# Minibinder design against a DUF4265 domain-containing protein

The target is a DUF4265 domain-containing protein from Chitinophaga, or possibly one domain of it.

Target sequence: MQENEAIQGSEEDVRILLEFTDDHGNLQREQVWAEVYEGNYVVCNIPFMADGVSWGDLVAATLDENGYLVCREIIQASGHSTVHLMIFKPELTNKIGEDLVALGCDWEASHVDGYVSVDVPPATDYDEVLSYLVEGFKEKFWDFKESNLKHTTTLNIKKSDFQ

Starting binder sequence: RRRSGDDDFFDDIYSEKQIIAMLLAISKDFILPEAIEAAIKQAEELLATADDEGLIELVEDLIARLKAVKEELEAQ

Structure prediction before any mutation:
């Protein structure tokens, strides 16, 4: 992964929890790696579930009652966007991942076949990425969501325009 | 593993509970029924290997929820 203008943490890696609320109001938690930076934490993997958090974000975290570091707020956004992708034919995951890398993204596979997280660095041309995502959505290769969008685009398209 | 005091919790983070949470996340914000069908198949595979009564109940509930979401999307 290439990070331009990113805040660089120390070499000490820690695990932090990102919280989110599911569609029934229940609190859910996701673990991410982070590097310590001046009393805060730099996110060091692509979140799979939490909305609004991306690779490279500087976050505040505090210990909960069980001793786990829990993210409380975003101190400084990195400019990375996060996209979540559900690929309907999981055997195509690596090929689609190669396409994403060629477009300037990075990606992580999850334990759910076909479900991947996508990191879009600030320097990546999001028009190219969004065009790719919408085309695969239209062709029924995947569904996707823009879980943390920090990029601008000149395209006036949304996946809901195509049903 | 990097934190000795958290070993059991972090093993659960990569465990069946994380798979369930991901499948719940899929049911929330995707709009194509095919995405929900893919989540149902994953939940059914998890159920087929589950041997813990609490896990079985959670996955059965998840499958019922996913099927309801799929029916709602197909009705649109």

All structures and effects on binding are computed estimates, and none has been tested by experiment.

## The second helix and the central loop

The first mutant, Leu23Arg, replaces a leucine in the binder's second helix that rests against target Val112. The prediction flags a possible large loss of affinity. No reliable bound arrangement emerges, perhaps because a charged side chain is a poor partner for nonpolar valine.

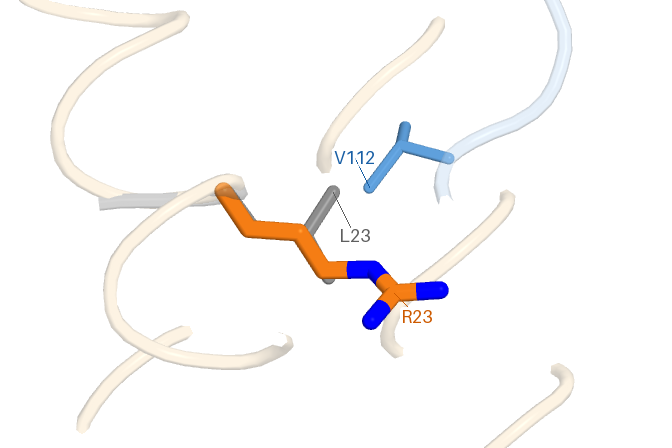
Leu23Arg beside target Val112, with the old side chain in gray, the new one in orange and the target in blue. The close-ups each come from a single predicted structure, whose polar contacts are dashed; some don't hold up in repeat predictions, and the text doesn't count them.

Asp29Glu lengthens a central-loop residue that forms a salt bridge with target Lys145 and a backbone hydrogen bond to target Lys159. Judged against the working design, the predicted hold is neither firmer nor looser. Glutamate gives up both bonds but hydrogen-bonds to target His84, which may compensate. Aspartate stays.

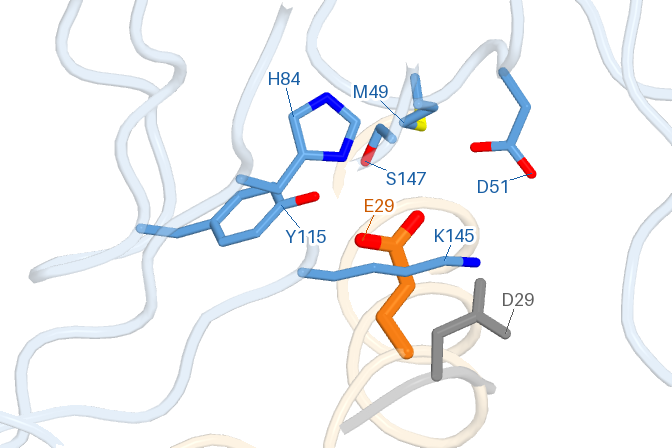
Asp29Glu with target Asp51, His84 and Lys145.

## The third helix and its neighboring loop

Ala35Met enlarges a third-helix residue that lies against target Met86 and Phe88. Predicted engagement fades sharply. Methionine touches the same residues, but binder Ile31 loses target Lys159, and binder Leu32 loses its backbone hydrogen bond to target Asp143. The extra bulk probably displaces the adjoining loop.

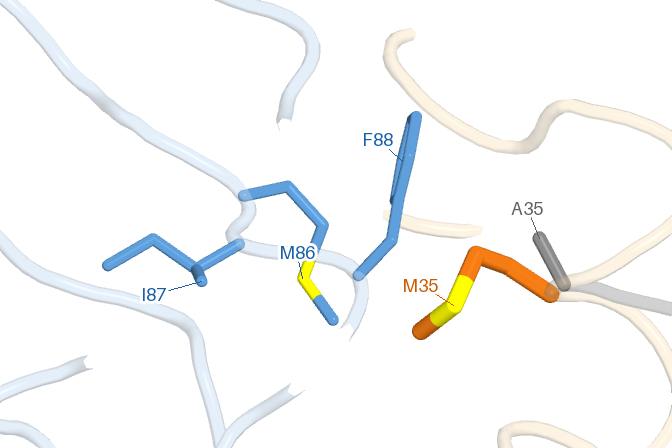
Ala35Met near target Met86 and Phe88, with the old binder overlaid on the new pose.

Phe30Tyr adds a hydroxyl to a loop ring nestled among target His84, Met86, Tyr115, Asp143, Phe144 and Lys145. In a word, predicted binding is worse. Tyrosine loses His84 and Met86, and binder Ala35 also parts from Met86, suggesting that this pocket accommodates the polar addition poorly.

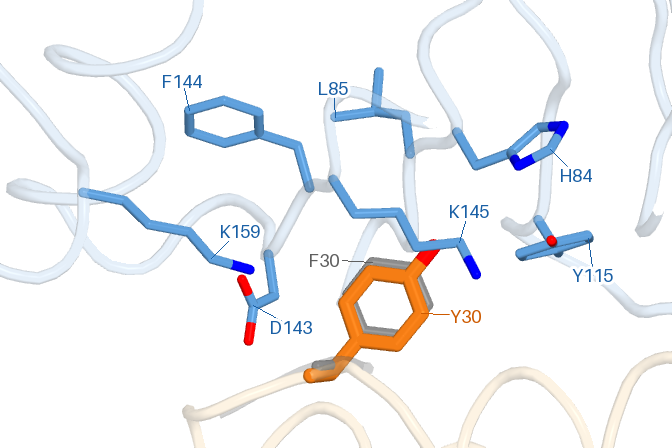
Phe30Tyr among target His84, Tyr115, Asp143, Phe144 and Lys145.

Glu34Val alters a third-helix residue in contact with target Phe88. Versus the working design, the mutant is predicted to bind far worse. Valine still touches Phe88, while binder Ala35 loses target Met86 and binder Phe10 gains target His111. These shifts hardly explain so large a drop, though valine's low helix propensity may contribute.

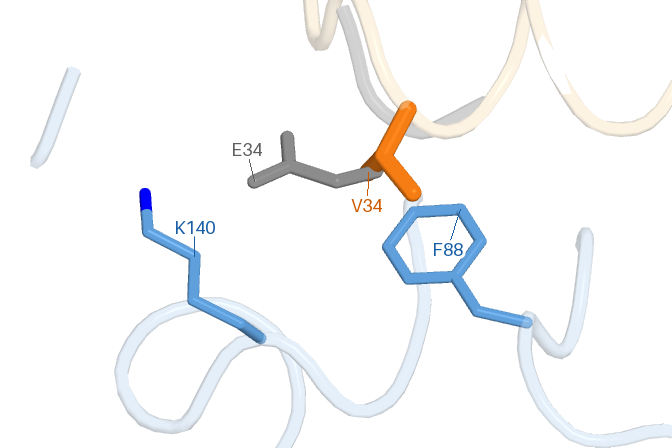
Glu34Val with target Phe88 and Lys140.

## The fourth helix and the amino terminus

Arg65Glu reverses a fourth-helix charge that pairs with target Asp23, in a residue also hydrogen-bonded to target His24. The substitution brings no appreciable shift in modeled binding. Glutamate keeps the His24 bond, and binder Glu34 gains a salt bridge with target Lys140. The Asp23 pairing appears dispensable.

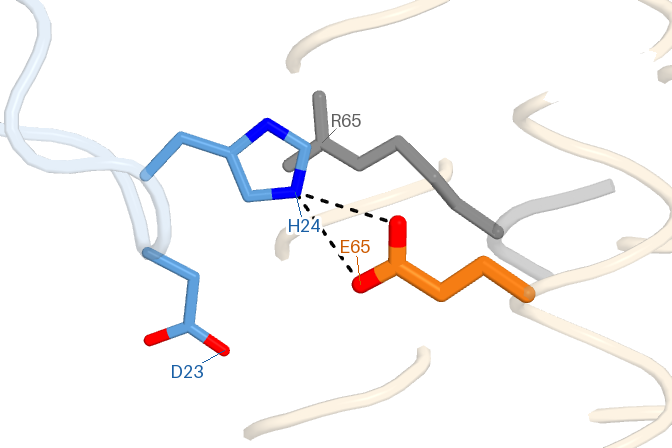
Arg65Glu beside target Asp23 and His24.

Arg2Met removes the charge from a residue in the binder's amino-terminal tail that leans on target Trp33. The forecast is a possible neutral effect on affinity. Methionine finds no lasting partner, so the original contact probably contributes little.

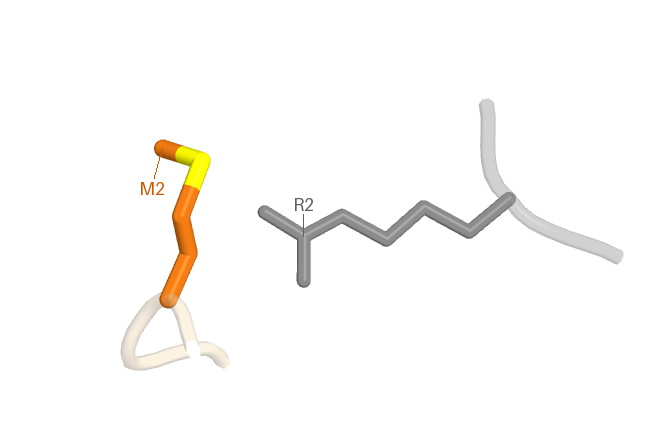
Arg2Met, with the old binder overlaid on the new pose and no target residue near enough to draw.

Arg1Lys changes the binder's first residue, which has no persistent target contact. The predicted hold is about as firm as the working design's. Lysine's backbone hydrogen-bonds to target Trp55 and binder Lys28 pairs with target Asp51, while binder Arg65 loses its salt bridge. These changes may simply offset one another.

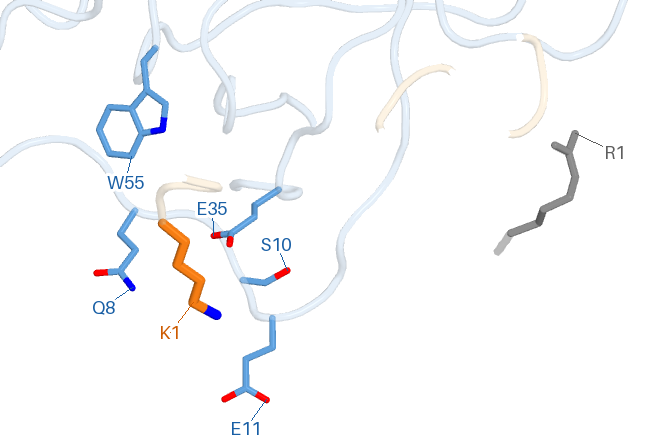
Arg1Lys near target Glu11, Glu35 and Trp55, with the old binder overlaid on the new pose.

Phe9Val shrinks a first-helix residue that also lacks a regular partner. Modeled engagement likely remains steady. Valine reaches target Trp33, again suggesting that touching this tryptophan matters little. The starting sequence remains the working design.

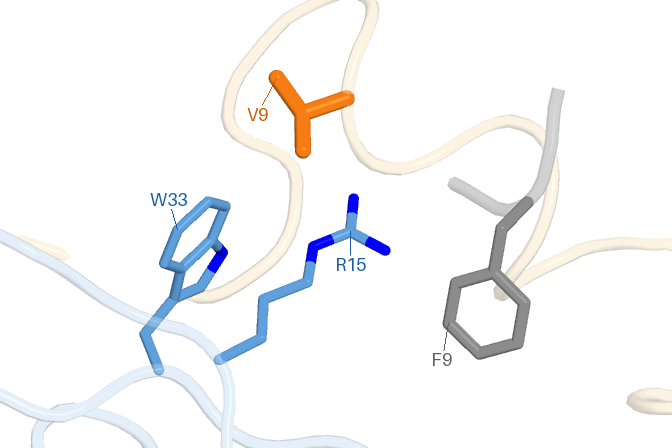
Phe9Val near target Arg15 and Trp33, with the old binder overlaid on the new pose.

## The central loop and its flanking helices

Leu32Arg replaces a loop leucine that contacts target Phe88, Phe137, Lys140 and Asp143, bonding to the last through its backbone. The prediction, in a word, is better. Arginine keeps these contacts and adds hydrogen bonds to the backbones of target Phe137 and Phe162. Its long nonpolar stem likely stands in for leucine while its tip reaches backbone carbonyls, apparently outweighing repulsion from Lys140. This mutant becomes the working design.

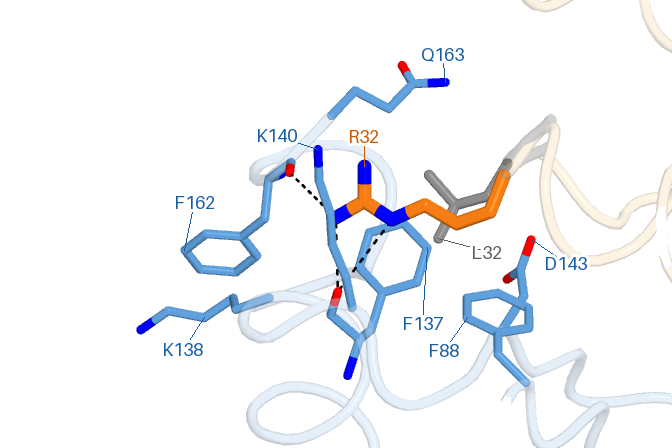
Leu32Arg among target Phe88, Phe137, Lys140, Asp143 and Phe162.

Ile26Ala trims a second-helix residue that now rests on target Tyr115. The mutant is predicted to bind about as well as the working design. Alanine still touches Tyr115, and binder Ala38 gains target Met86 while binder Phe30 loses target His84. Isoleucine's bulk seems unnecessary, but the substitution is not adopted.

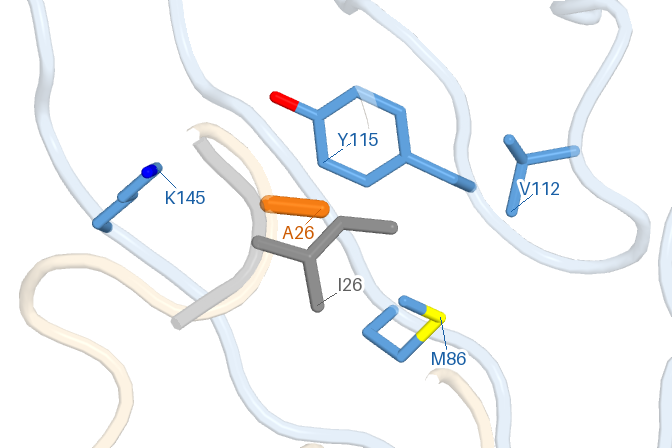
Ile26Ala with target Met86, Val112, Tyr115 and Lys145.

## The tail and the helical contacts

Gly5Tyr puts a ring at a tail position with no stable target contact. What follows is no real change in predicted binding. Tyrosine settles against target Asn45, Phe48 and Glu108, and other contacts form nearby, but binder Ala25 and Asp29 lose backbone hydrogen bonds to target Lys145 and Lys159, respectively. Gains and losses may cancel, and glycine stays.

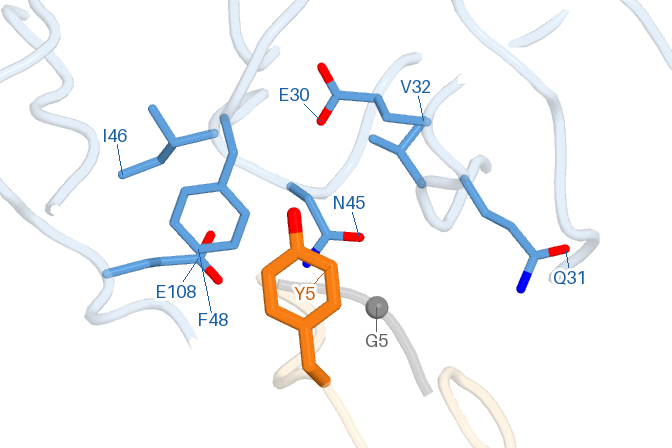
Gly5Tyr near target Asn45, Phe48 and Glu108, with the old binder overlaid on the new pose.

Arg32Asn shortens the loop residue leading into the third helix, whose side chain bonds to the backbones of target Phe137 and Phe162. The prediction flags a possible loss of affinity. Asparagine retains target Phe88 and Asp143 but loses Phe137, Lys140 and Phe162. Polarity without reach appears insufficient, so arginine is kept.

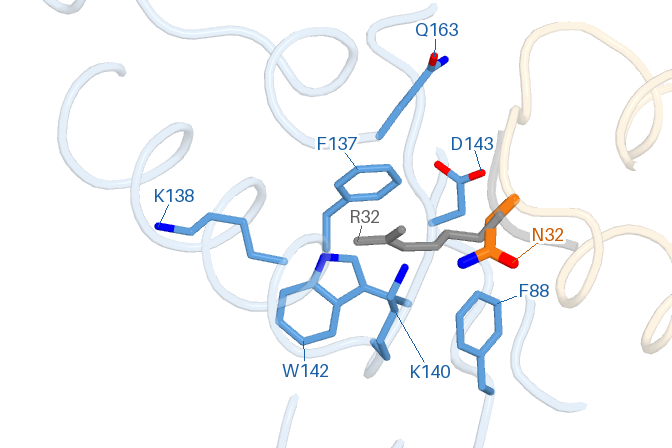
Arg32Asn with target Phe88, Phe137, Lys140 and Asp143.

Ala35Ile places a branched side chain where the binder's alanine meets target Met86 and Phe88. Judged against the working design, the predicted hold is far looser, and the model finds no dependable placement for the binder. Together with the methionine result, this suggests that only a small residue fits.

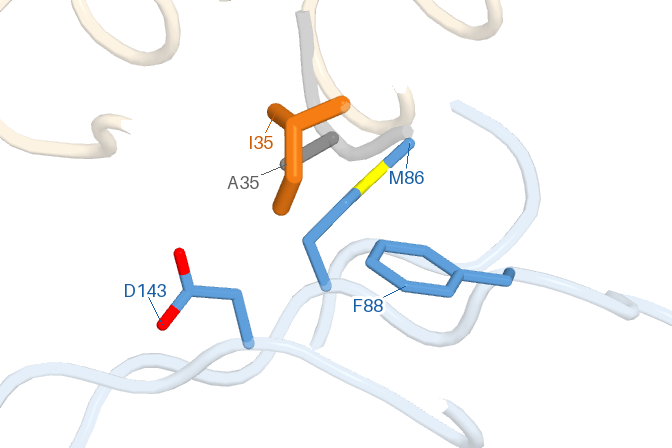
Ala35Ile beside target Met86, Phe88 and Asp143.

Arg65Leu replaces the fourth-helix arginine, still hydrogen-bonded to target His24, with a nonpolar residue. Predicted engagement stays about level. Leucine touches His24 without bonding to it. Since positive, negative and nonpolar side chains fare alike, this position probably contributes little, and it is left unchanged.

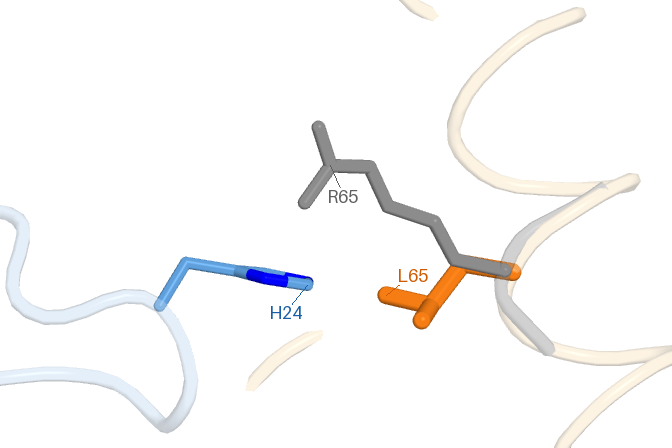
Arg65Leu beside target His24.

Arg2Lys exchanges a tail residue that now only grazes target Trp55, Glu108 and Ala109. The computed effect is best summed up as neutral. Lysine contacts target Trp33 and forms a salt bridge with target Asp13, while several central-loop contacts rearrange. The tail seems able to switch partners at little cost, and arginine stays.

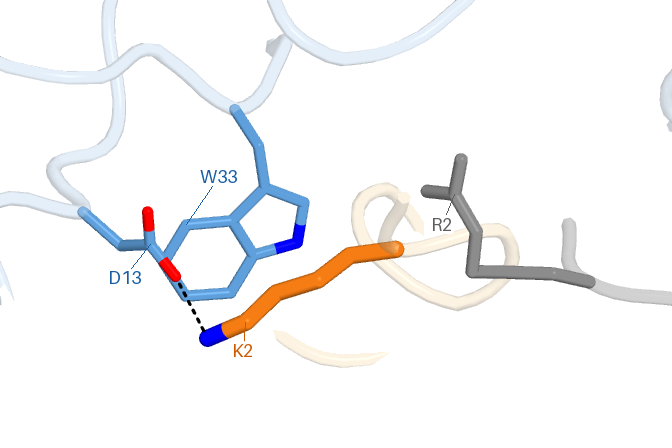
Arg2Lys near target Asp13 and Trp33, with the old binder overlaid on the new pose.

Ser15Phe enlarges a second-helix serine that makes no consistent contact with the target. Versus the working design, the mutant is predicted to bind better. Phenylalanine lies against target His111, and farther along the helix binder Leu24 and Ala25 gain target Gln28 and Phe20, respectively. The ring plausibly extends the contact surface and helps seat the helix. This substitution is carried forward.

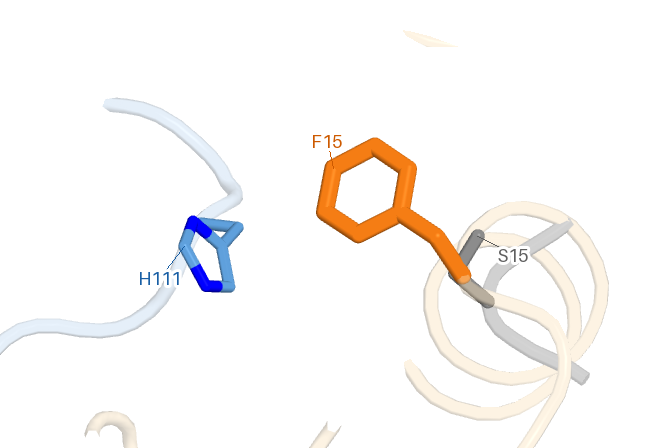
Ser15Phe beside target His111.

## The complete interface

The best design overall is Leu32Arg + Ser15Phe, predicted to bind far better than the starting binder, with a confidently modeled interface.

Final binder sequence: RRRSGDDDFFDDIYFEKQIIAMLLAISKDFIRPEAIEAAIKQAEELLATADDEGLIELVEDLIARLKAVKEELEAQ

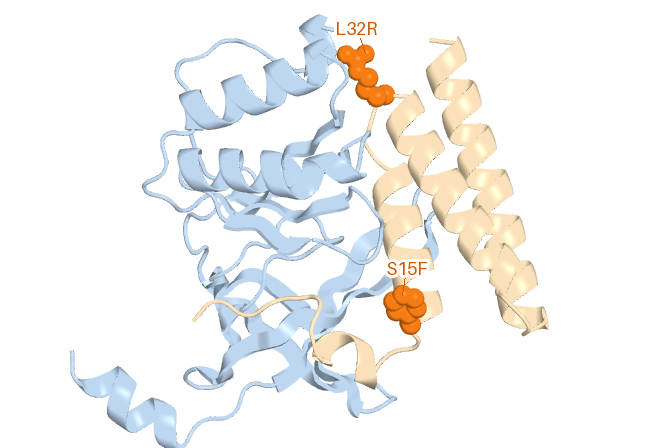
The final complex, with the target in pale blue, the binder in pale orange and the substituted side chains as orange spheres.

The predictions favor a nonpolar second helix against the target's Ser110–Tyr115 segment: phenylalanine at binder position 15 for target His111, and leucine over arginine at 23 for target Val112. Binder Ile19 and Met22 also line this surface, although neither was varied.

In the central loop, they favor phenylalanine over tyrosine at binder position 30, beside target His84 and Met86. Position 32 appears to need a long side chain, best of those tried an arginine that reaches the backbone of target Phe137, while the loop's own backbone bonds to target Asp143.

In the third helix, the models favor keeping binder Glu34 and Ala35 against target Phe88, avoiding valine at the former and bulk at the latter. Binder positions 1, 2, 5, 9, 26, 29 and 65 tolerate the substitutions tried, but new contacts there bring no clear predicted gain in binding.